# Fitting a minibinder to a bacterial SCP orthologue domain

How can one small protein satisfy a surface that mixes charged side chains, nonpolar patches and the exposed backbone of a strand? That is the problem posed by this site on a bacterial SCP orthologue domain-containing protein from Corynebacterium argentoratense.

Target sequence: MSAHNTPSINQQVASWARGAAETPSRSLLASAVRETVAYAASLRPGKSVELRVPPFAAAQLIDGPAHKRGTPPNVVEISPKDWILCVLGEQTINDAASASLSGTRAGEVQSVLDHMAG

Starting binder, 83 residues: QEEEEEESRIVIGILPLEINGVKVYLEAYFNEKGELKFRLVPDYNNRIKSEEELERFYRENKERIEEALEELEEFLEEEELYQ

Folding the sequences together gives this model.
């Protein structure tokens, strides 16, 4: 097979994240978040940054040393709604209202998001 | 051949849990064999600074953590039951 498959975001989920539709079913939202988090981790595999999207998904990503005990971890925690908007390319991780970035490398998640949007 | 023990894990359920001001995350994931596993992850404020502290936290709060485990399992099963 030639090109990798970028997961598409269900239109109801996308519309909901934009504020234009009602909340999707939990199953539909869970699938969208899990698939996009897994895809993000596949684009830049590694253990340097932890991405958390409670309650549905988390992954480690981005190459480099794993978190060492006694040092601040690199963590991004973000709501499902804001995560979906970032995946759609409609906001950056730093501008997302619910995003909590901790650690000097946490912002590198944006480089992964840039590849997801195209 | 030697096996590589480094692997990325995709967490498919994450439940925050706070006990006496200490925050942890209970995470569910599938290992490489496809088996559902759970792990306890300390908060990113680094309040639990060692594996020894994490093990003590688990032992001291076992009932609450096991209840949270059951809640997380039910959360995952309910998603599979909805259409």
């Amino acid at each position: 097979m030639s090109a990798h498959n970028t997961p598409s975001i269900n239109q109801q989920v996308a519309s909901w994240a934009r504020g234009a539709a009602e909340t999707p079913s939990r199953s539909l939202l869970a699938s969208a978040v899990r698939e996009t988090v897994a895809y993000a981790a596949s684009l830049r595999p590694g253990k340097s940054v932890e991405l958390r999207v409670p309650p549905f998904a988390a992954a480690q990503l981005i190459d480099g040393p794993a978190h060492k005990r006694g040092t601040p971890p690199n963590v991004v925690e973000i709501s499902p709604k804001d995560w979906i908007l970032c995946v759609l390319g409609e906001q950056t991780i730093n501008d997302a209202a619910s995003a909590s970035l901790s650690g000097t490398r946490a912002g590198e998640v944006q480089s992964v998001l840039d590849h997801m949007a195209g | 051949q030697e096996e590589e023990e480094e692997e990325s894990r995709i967490v498919i359920g994450i439940l925050p849990l706070e006990i006496n001001g200490v925050k942890v995350y209970l995470e569910a994931y599938f290992n490489e064999k496809g088996e559902l596993k759970f792990r306890l992850v300390p908060d990113y404020n680094n309040r639990i600074k060692s594996e020894e502290e994490l093990e003590r936290f688990y032992r001291e709060n076992k009932e609450r953590i096991e209840e949270a485990l059951e809640e997380l399992e039910e959360f995952l099963e309910e998603e599979e039951l909805y259409q």

All structures and binding effects here are computed predictions, not laboratory measurements. Each variant makes its swaps in the baseline, the best binder so far. Residues belong to the binder unless identified as the target's.

## 1. Y44→N and N46→H

Problem: How does a variant with Y44→N and N46→H compare with the baseline?

Solution: It probably matches the baseline, which stays. Loop residue Y44 rests against target P73 and V75, while asparagine keeps only the valine contact. Loop position 46 makes no lasting contact either way.

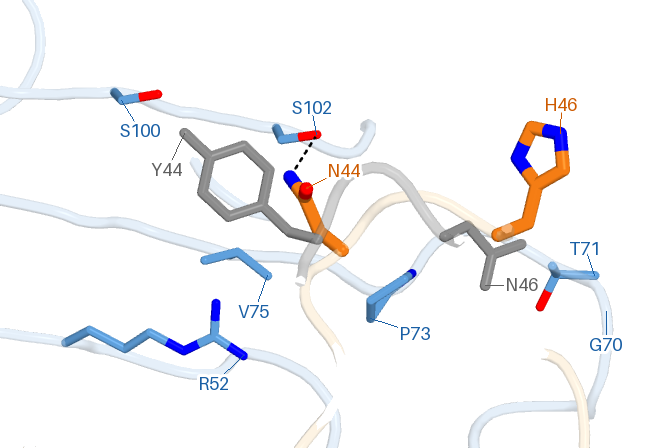
Y44→N and N46→H near target P73 and V75, with old side chains gray, new ones orange and target residues blue. These views use one predicted model apiece and draw its polar contacts as dashes; only those that persist from model to model count as bonds in the text.

## 2. E7→W

Problem: Does E7→W strengthen the binder's hold?

Solution: No, predicted binding stays roughly where it was. In the first helix, tryptophan lies against target K47, which glutamate only grazes. Contacts with target R69 and R26 appear elsewhere, but Y25 loses its packing against target E77. The swap is dropped.

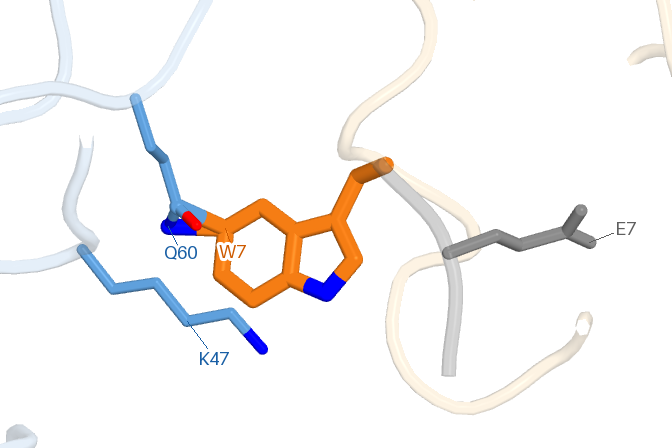
E7→W beside target K47 and Q60, with the old binder superimposed on the new pose.

## 3. G13→Y and P42→E

Problem: Would adopting G13→Y and P42→E improve our hit?

Solution: No, a large setback is predicted, with no reliable bound arrangement. In the baseline, G13 on the first strand skims target P55 and F56, and P42 on the third skims target R52. Tyrosine may crowd the interface, but neither swap is tested alone.

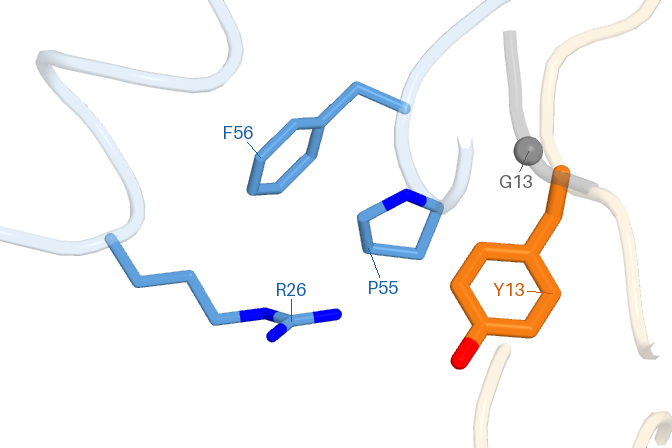
G13→Y near target R26, P55 and F56.

## 4. Y44→A

Problem: If the Y44→A variant were made, would it lose grip?

Solution: No, its modelled grip is about the same, and the baseline stays. Alanine gives up target P73, still touches target V75 and gains a backbone hydrogen bond to target S102. The aromatic ring appears dispensable.

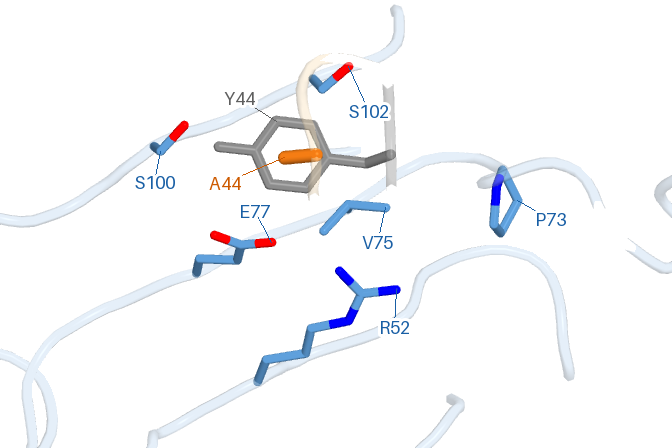
Y44→A near target P73, V75 and S102.

## 5. Y44→S and S50→Q

Problem: Would I regret ordering Y44→S with S50→Q?

Solution: Not really; expected binding is essentially unchanged, and neither swap is kept. Like asparagine and alanine, S44 retains target V75 but loses target P73. Loop position 50 has no stable contact before or after.

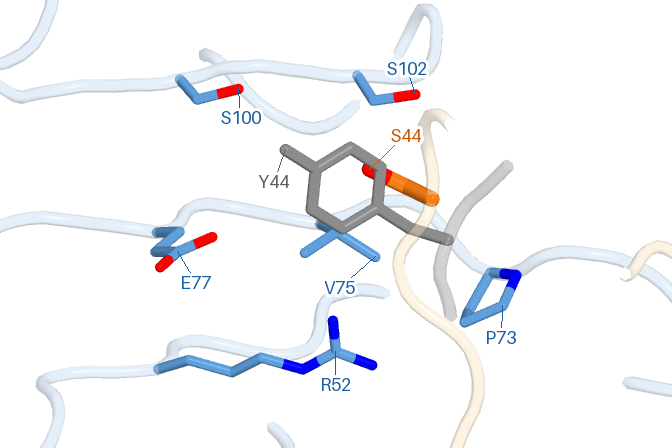
Y44→S near target P73 and V75.

## 6. E78→D

Problem: Does E78→D strengthen binding?

Solution: No, computed binding stays about the same, so E78 remains. From the second helix it forms a salt bridge with target R26, which the shorter aspartate hardly reaches. That bridge seems to contribute little.

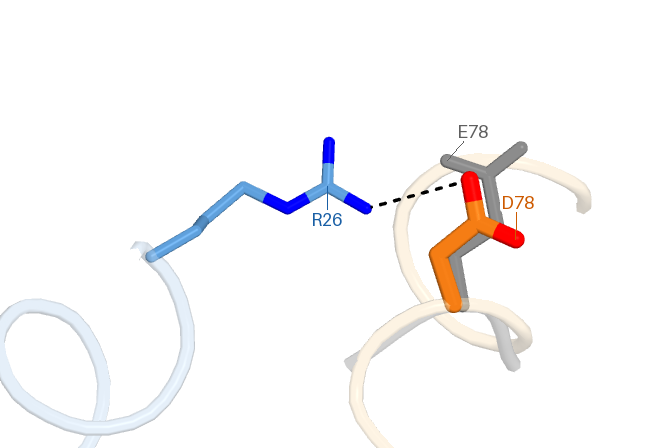
E78→D beside target R26.

## 7. E51→H

Problem: How does E51→H perform against the baseline?

Solution: It is predicted to match the baseline, which stands. E51, in the second helix, pairs with target R69, while histidine finds no consistent partner. This salt bridge also looks expendable.

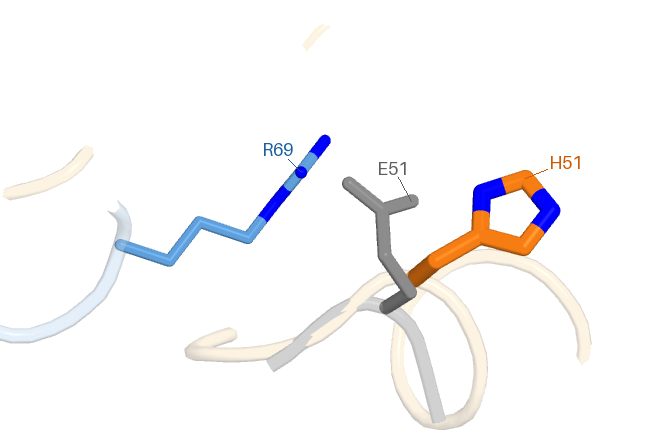
E51→H beside target R69.

## 8. D43→E

Problem: Does D43→E help the binder hold on?

Solution: No, the modelled hold is roughly unchanged, and D43 stays. This loop aspartate has no regular contact. The longer glutamate forms a salt bridge with target R52 but also approaches target E77, so attraction and repulsion may cancel.

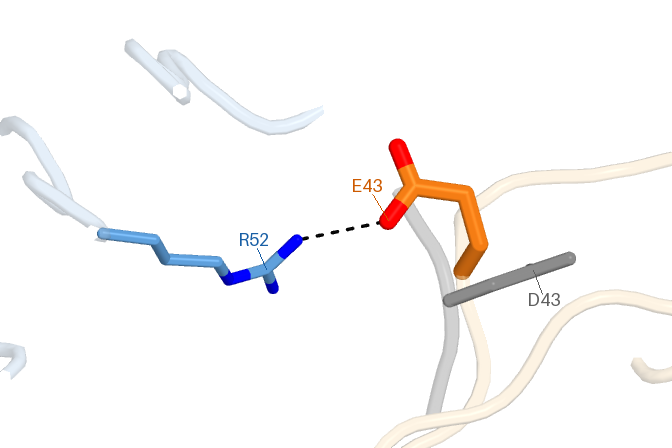
D43→E beside target R52.

## 9. F75→W and L76→K

Problem: Would trading the baseline for F75→W with L76→K be an improvement?

Solution: No, it is a severe predicted setback, and the binder's placement becomes uncertain. In the baseline's second helix, F75 nestles against target R26, P55 and F56, while L76 brushes target R34. An oversized ring or a positive charge near arginine could be responsible.

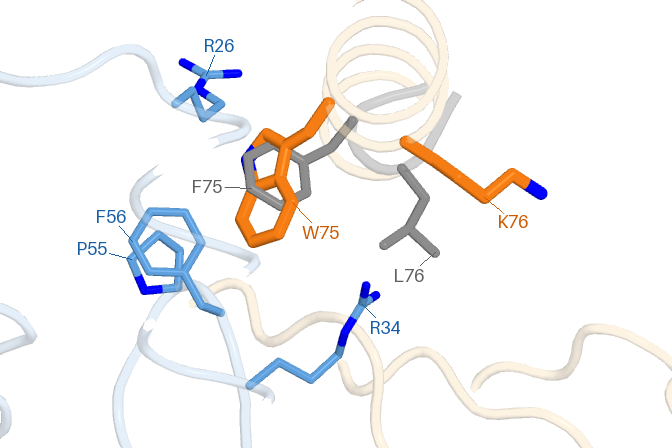
F75→W and L76→K near target R26, R34, P55 and F56.

## 10. S50→D and E79→W

Problem: Would a variant with S50→D and E79→W lose grip?

Solution: Yes, its predicted grip loosens sharply, leaving no convincing complex. S50 has no lasting contact to lose, whereas E79 in the second helix forms a salt bridge with target R34. Tryptophan cannot supply that charge, a plausible but unisolated cause.

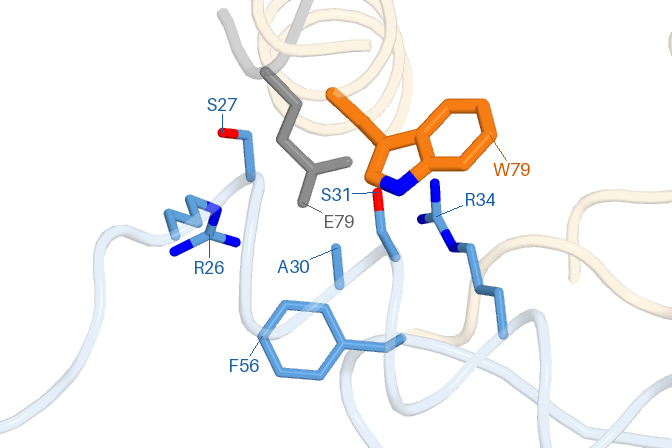
E79→W near target R26, A30 and R34.

## 11. Y44→E

Problem: Is Y44→E a swap I'd regret ordering?

Solution: No, it improves predicted binding and becomes the baseline. Glutamate keeps tyrosine's contacts with target P73 and V75, touches target S102 and forms a salt bridge with target R52. Y25 also gains a hydrogen bond to that arginine. Since asparagine, alanine and serine bring no gain here, the negative charge probably matters.

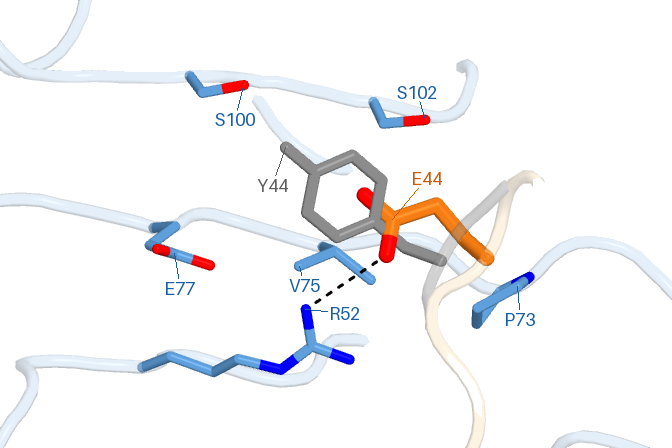
Y44→E among target R52, P73, V75 and S102.

## 12. F75→M

Problem: Does F75→M strengthen binding?

Solution: No, expected binding stays level with the E44 baseline, which keeps F75. Methionine covers the same target residues, R26, P55 and F56, though the backbone hydrogen bond to the arginine disappears. A flexible nonpolar chain can apparently stand in for the ring.

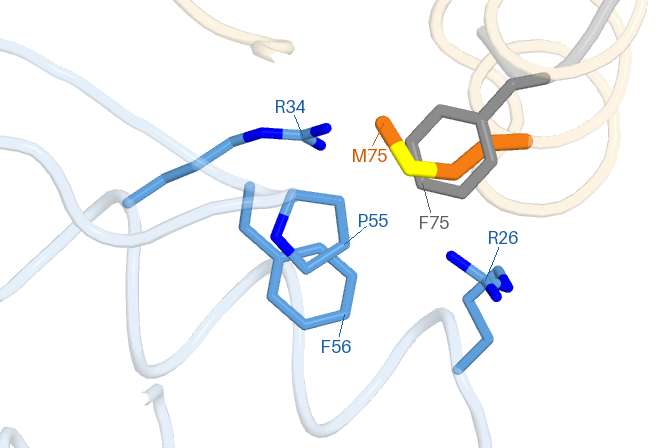
F75→M near target R26, P55 and F56.

## 13. F75→M and E79→L

Problem: How does F75→M with E79→L compare with the baseline?

Solution: It is predicted to fall far short, with no dependable docking. F75→M alone is tolerated, which implicates E79→L, at least in this pairing. Leucine cannot preserve the salt bridge to target R34, echoing the E79→W variant.

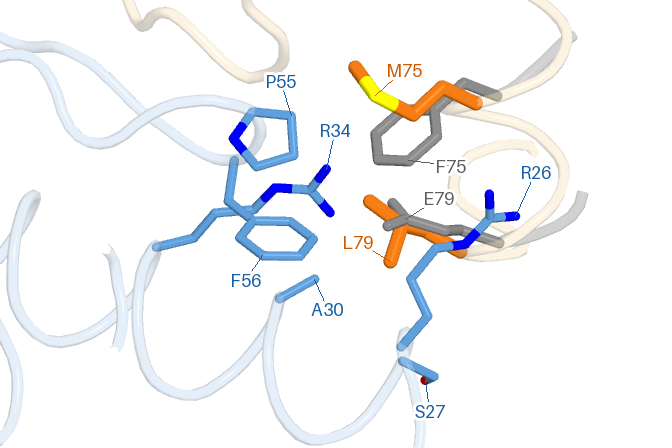
F75→M and E79→L near target R26, R34 and F56, with the variant overlaid on the earlier pose.

## 14. I10→Y and E27→D

Problem: Do I10→Y and E27→D strengthen the binder's hold?

Solution: No, computed binding gets much weaker, and the new contacts cannot be trusted. In the baseline, I10 on the first strand leans on target A38, and E27 on the second sits near the like-charged target E50. Tyrosine may bury a hydroxyl unfavorably, while aspartate keeps the negative charge; their effects cannot be separated.

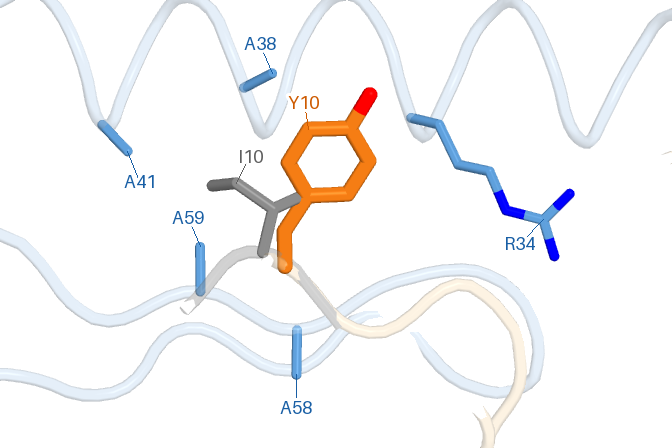
I10→Y near target R34, A38 and A59.

## 15. I10→N

Problem: Would moving to I10→N improve our hit?

Solution: No, the prediction is a major setback, without a credible binding position. A polar amide replaces the hydrocarbon against target A38, suggesting that this spot needs a nonpolar side chain.

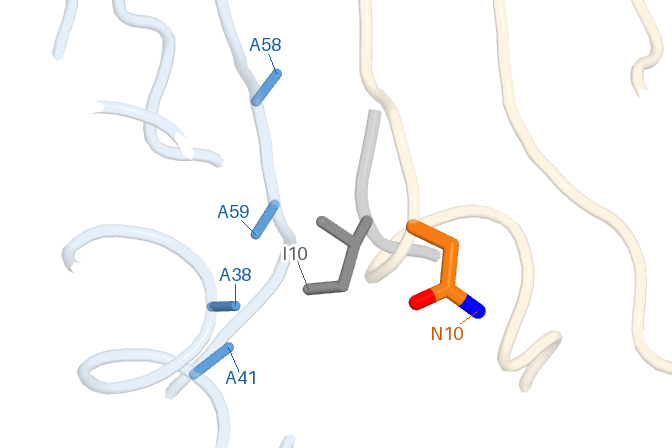
I10→N near target A38 and A59, with the variant overlaid on the earlier pose.

## 16. I14→G and F75→Y

Problem: Would I14→G with F75→Y loosen the grip?

Solution: Yes, the modelled grip loosens greatly, and no clear placement emerges. I14, on the first strand, contacts target R52, P54 and P55 and shares a backbone hydrogen bond with the last. Glycine removes that side chain and may loosen the strand, but the added hydroxyl at position 75 could also hurt.

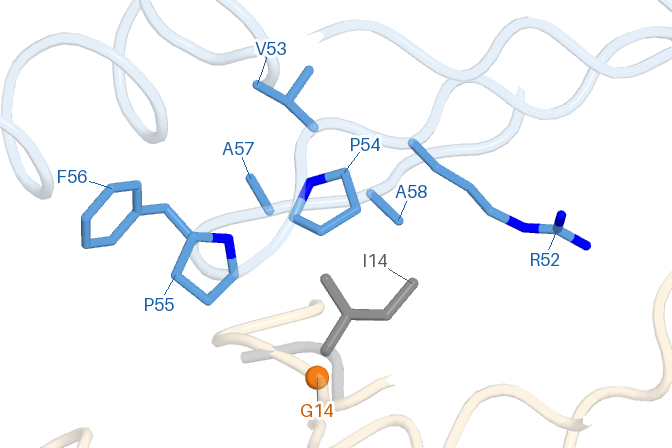
I14→G near target R52, P54 and P55, with the variant overlaid on the earlier pose.

## 17. I12→L

Problem: Would I regret ordering I12→L?

Solution: Probably; predicted binding gets worse, so I12 stays. Both residues lie against target R34 and hydrogen-bond to it through their backbone, so the contacts do not explain the loss. Isoleucine's β-branching may suit the first strand better.

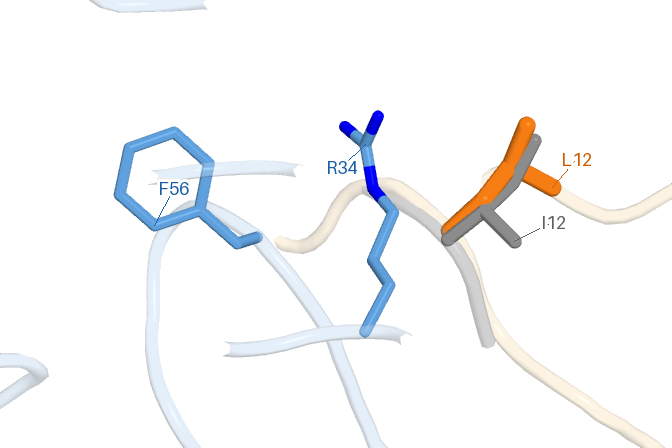
I12→L beside target R34 and F56.

## 18. I12→A and E78→R

Problem: Do I12→A and E78→R strengthen binding?

Solution: No, expected binding is far weaker, and the complex is poorly defined. Alanine offers target R34 less surface than isoleucine, while arginine puts a positive charge where E78 pairs with target R26. Either or both could explain the decline.

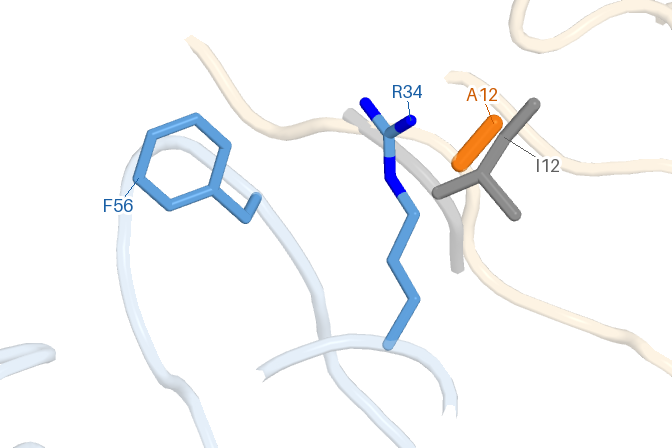
I12→A near target R34 and F56, with the variant overlaid on the earlier pose.

## 19. I10→F and E27→Y

Problem: How does I10→F with E27→Y compare with the baseline?

Solution: It is predicted to outperform the baseline by a wide margin, and replaces it. Where isoleucine meets target A38, F10 also reaches target R34, V37 and A59. Y27 removes the like-charge pairing with target E50, hydrogen-bonds to target E50 and R52, and rests against both and target A58. Fuller packing and relieved repulsion may each help, but neither swap is isolated.

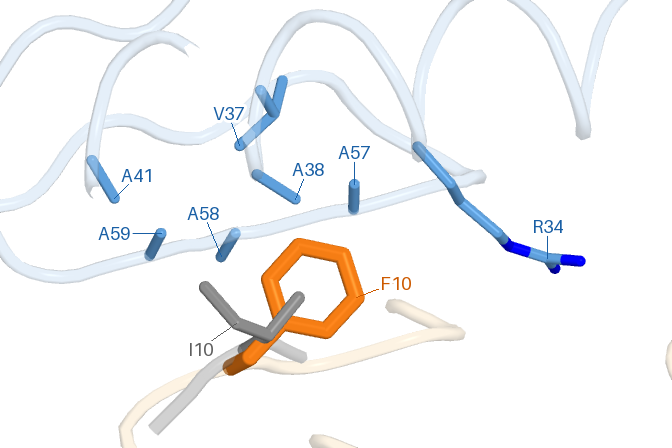
I10→F among target R34, V37, A38 and A59.

## The resulting binder

The best design carries I10→F, E27→Y and Y44→E. It is predicted to bind far better than the start, with a confidently modelled interface.

Final sequence: QEEEEEESRFVIGILPLEINGVKVYLYAYFNEKGELKFRLVPDENNRIKSEEELERFYRENKERIEEALEELEEFLEEEELYQ

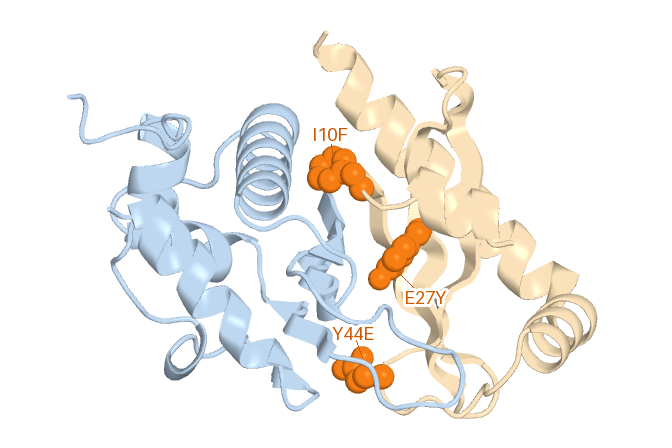
The final complex, with the target pale blue, the binder pale orange and side chains changed from the start as orange spheres.

## What this target wants

The predictions favor a nonpolar first strand whose backbone pairs with the target's, V11 with target A58 and I14 with target P55. They prefer isoleucine to leucine at position 12, and reward F10 together with Y27.

Around target R52, they favor glutamate at position 44, accompanied by hydrogen-bonding tyrosines at 25 and 27. On the second helix, they favor phenylalanine or methionine at 75 and, apparently, glutamate at 79 facing target R34. The salt bridges from E51 and E78 each seem less important.

Avoid asparagine at position 10. Be wary of tyrosine there, bulk at 13, truncation at 12 or 14, larger rings at 75, positive charge at 76 or 78, and nonpolar residues at 79. All accompany large predicted losses, though only in paired swaps.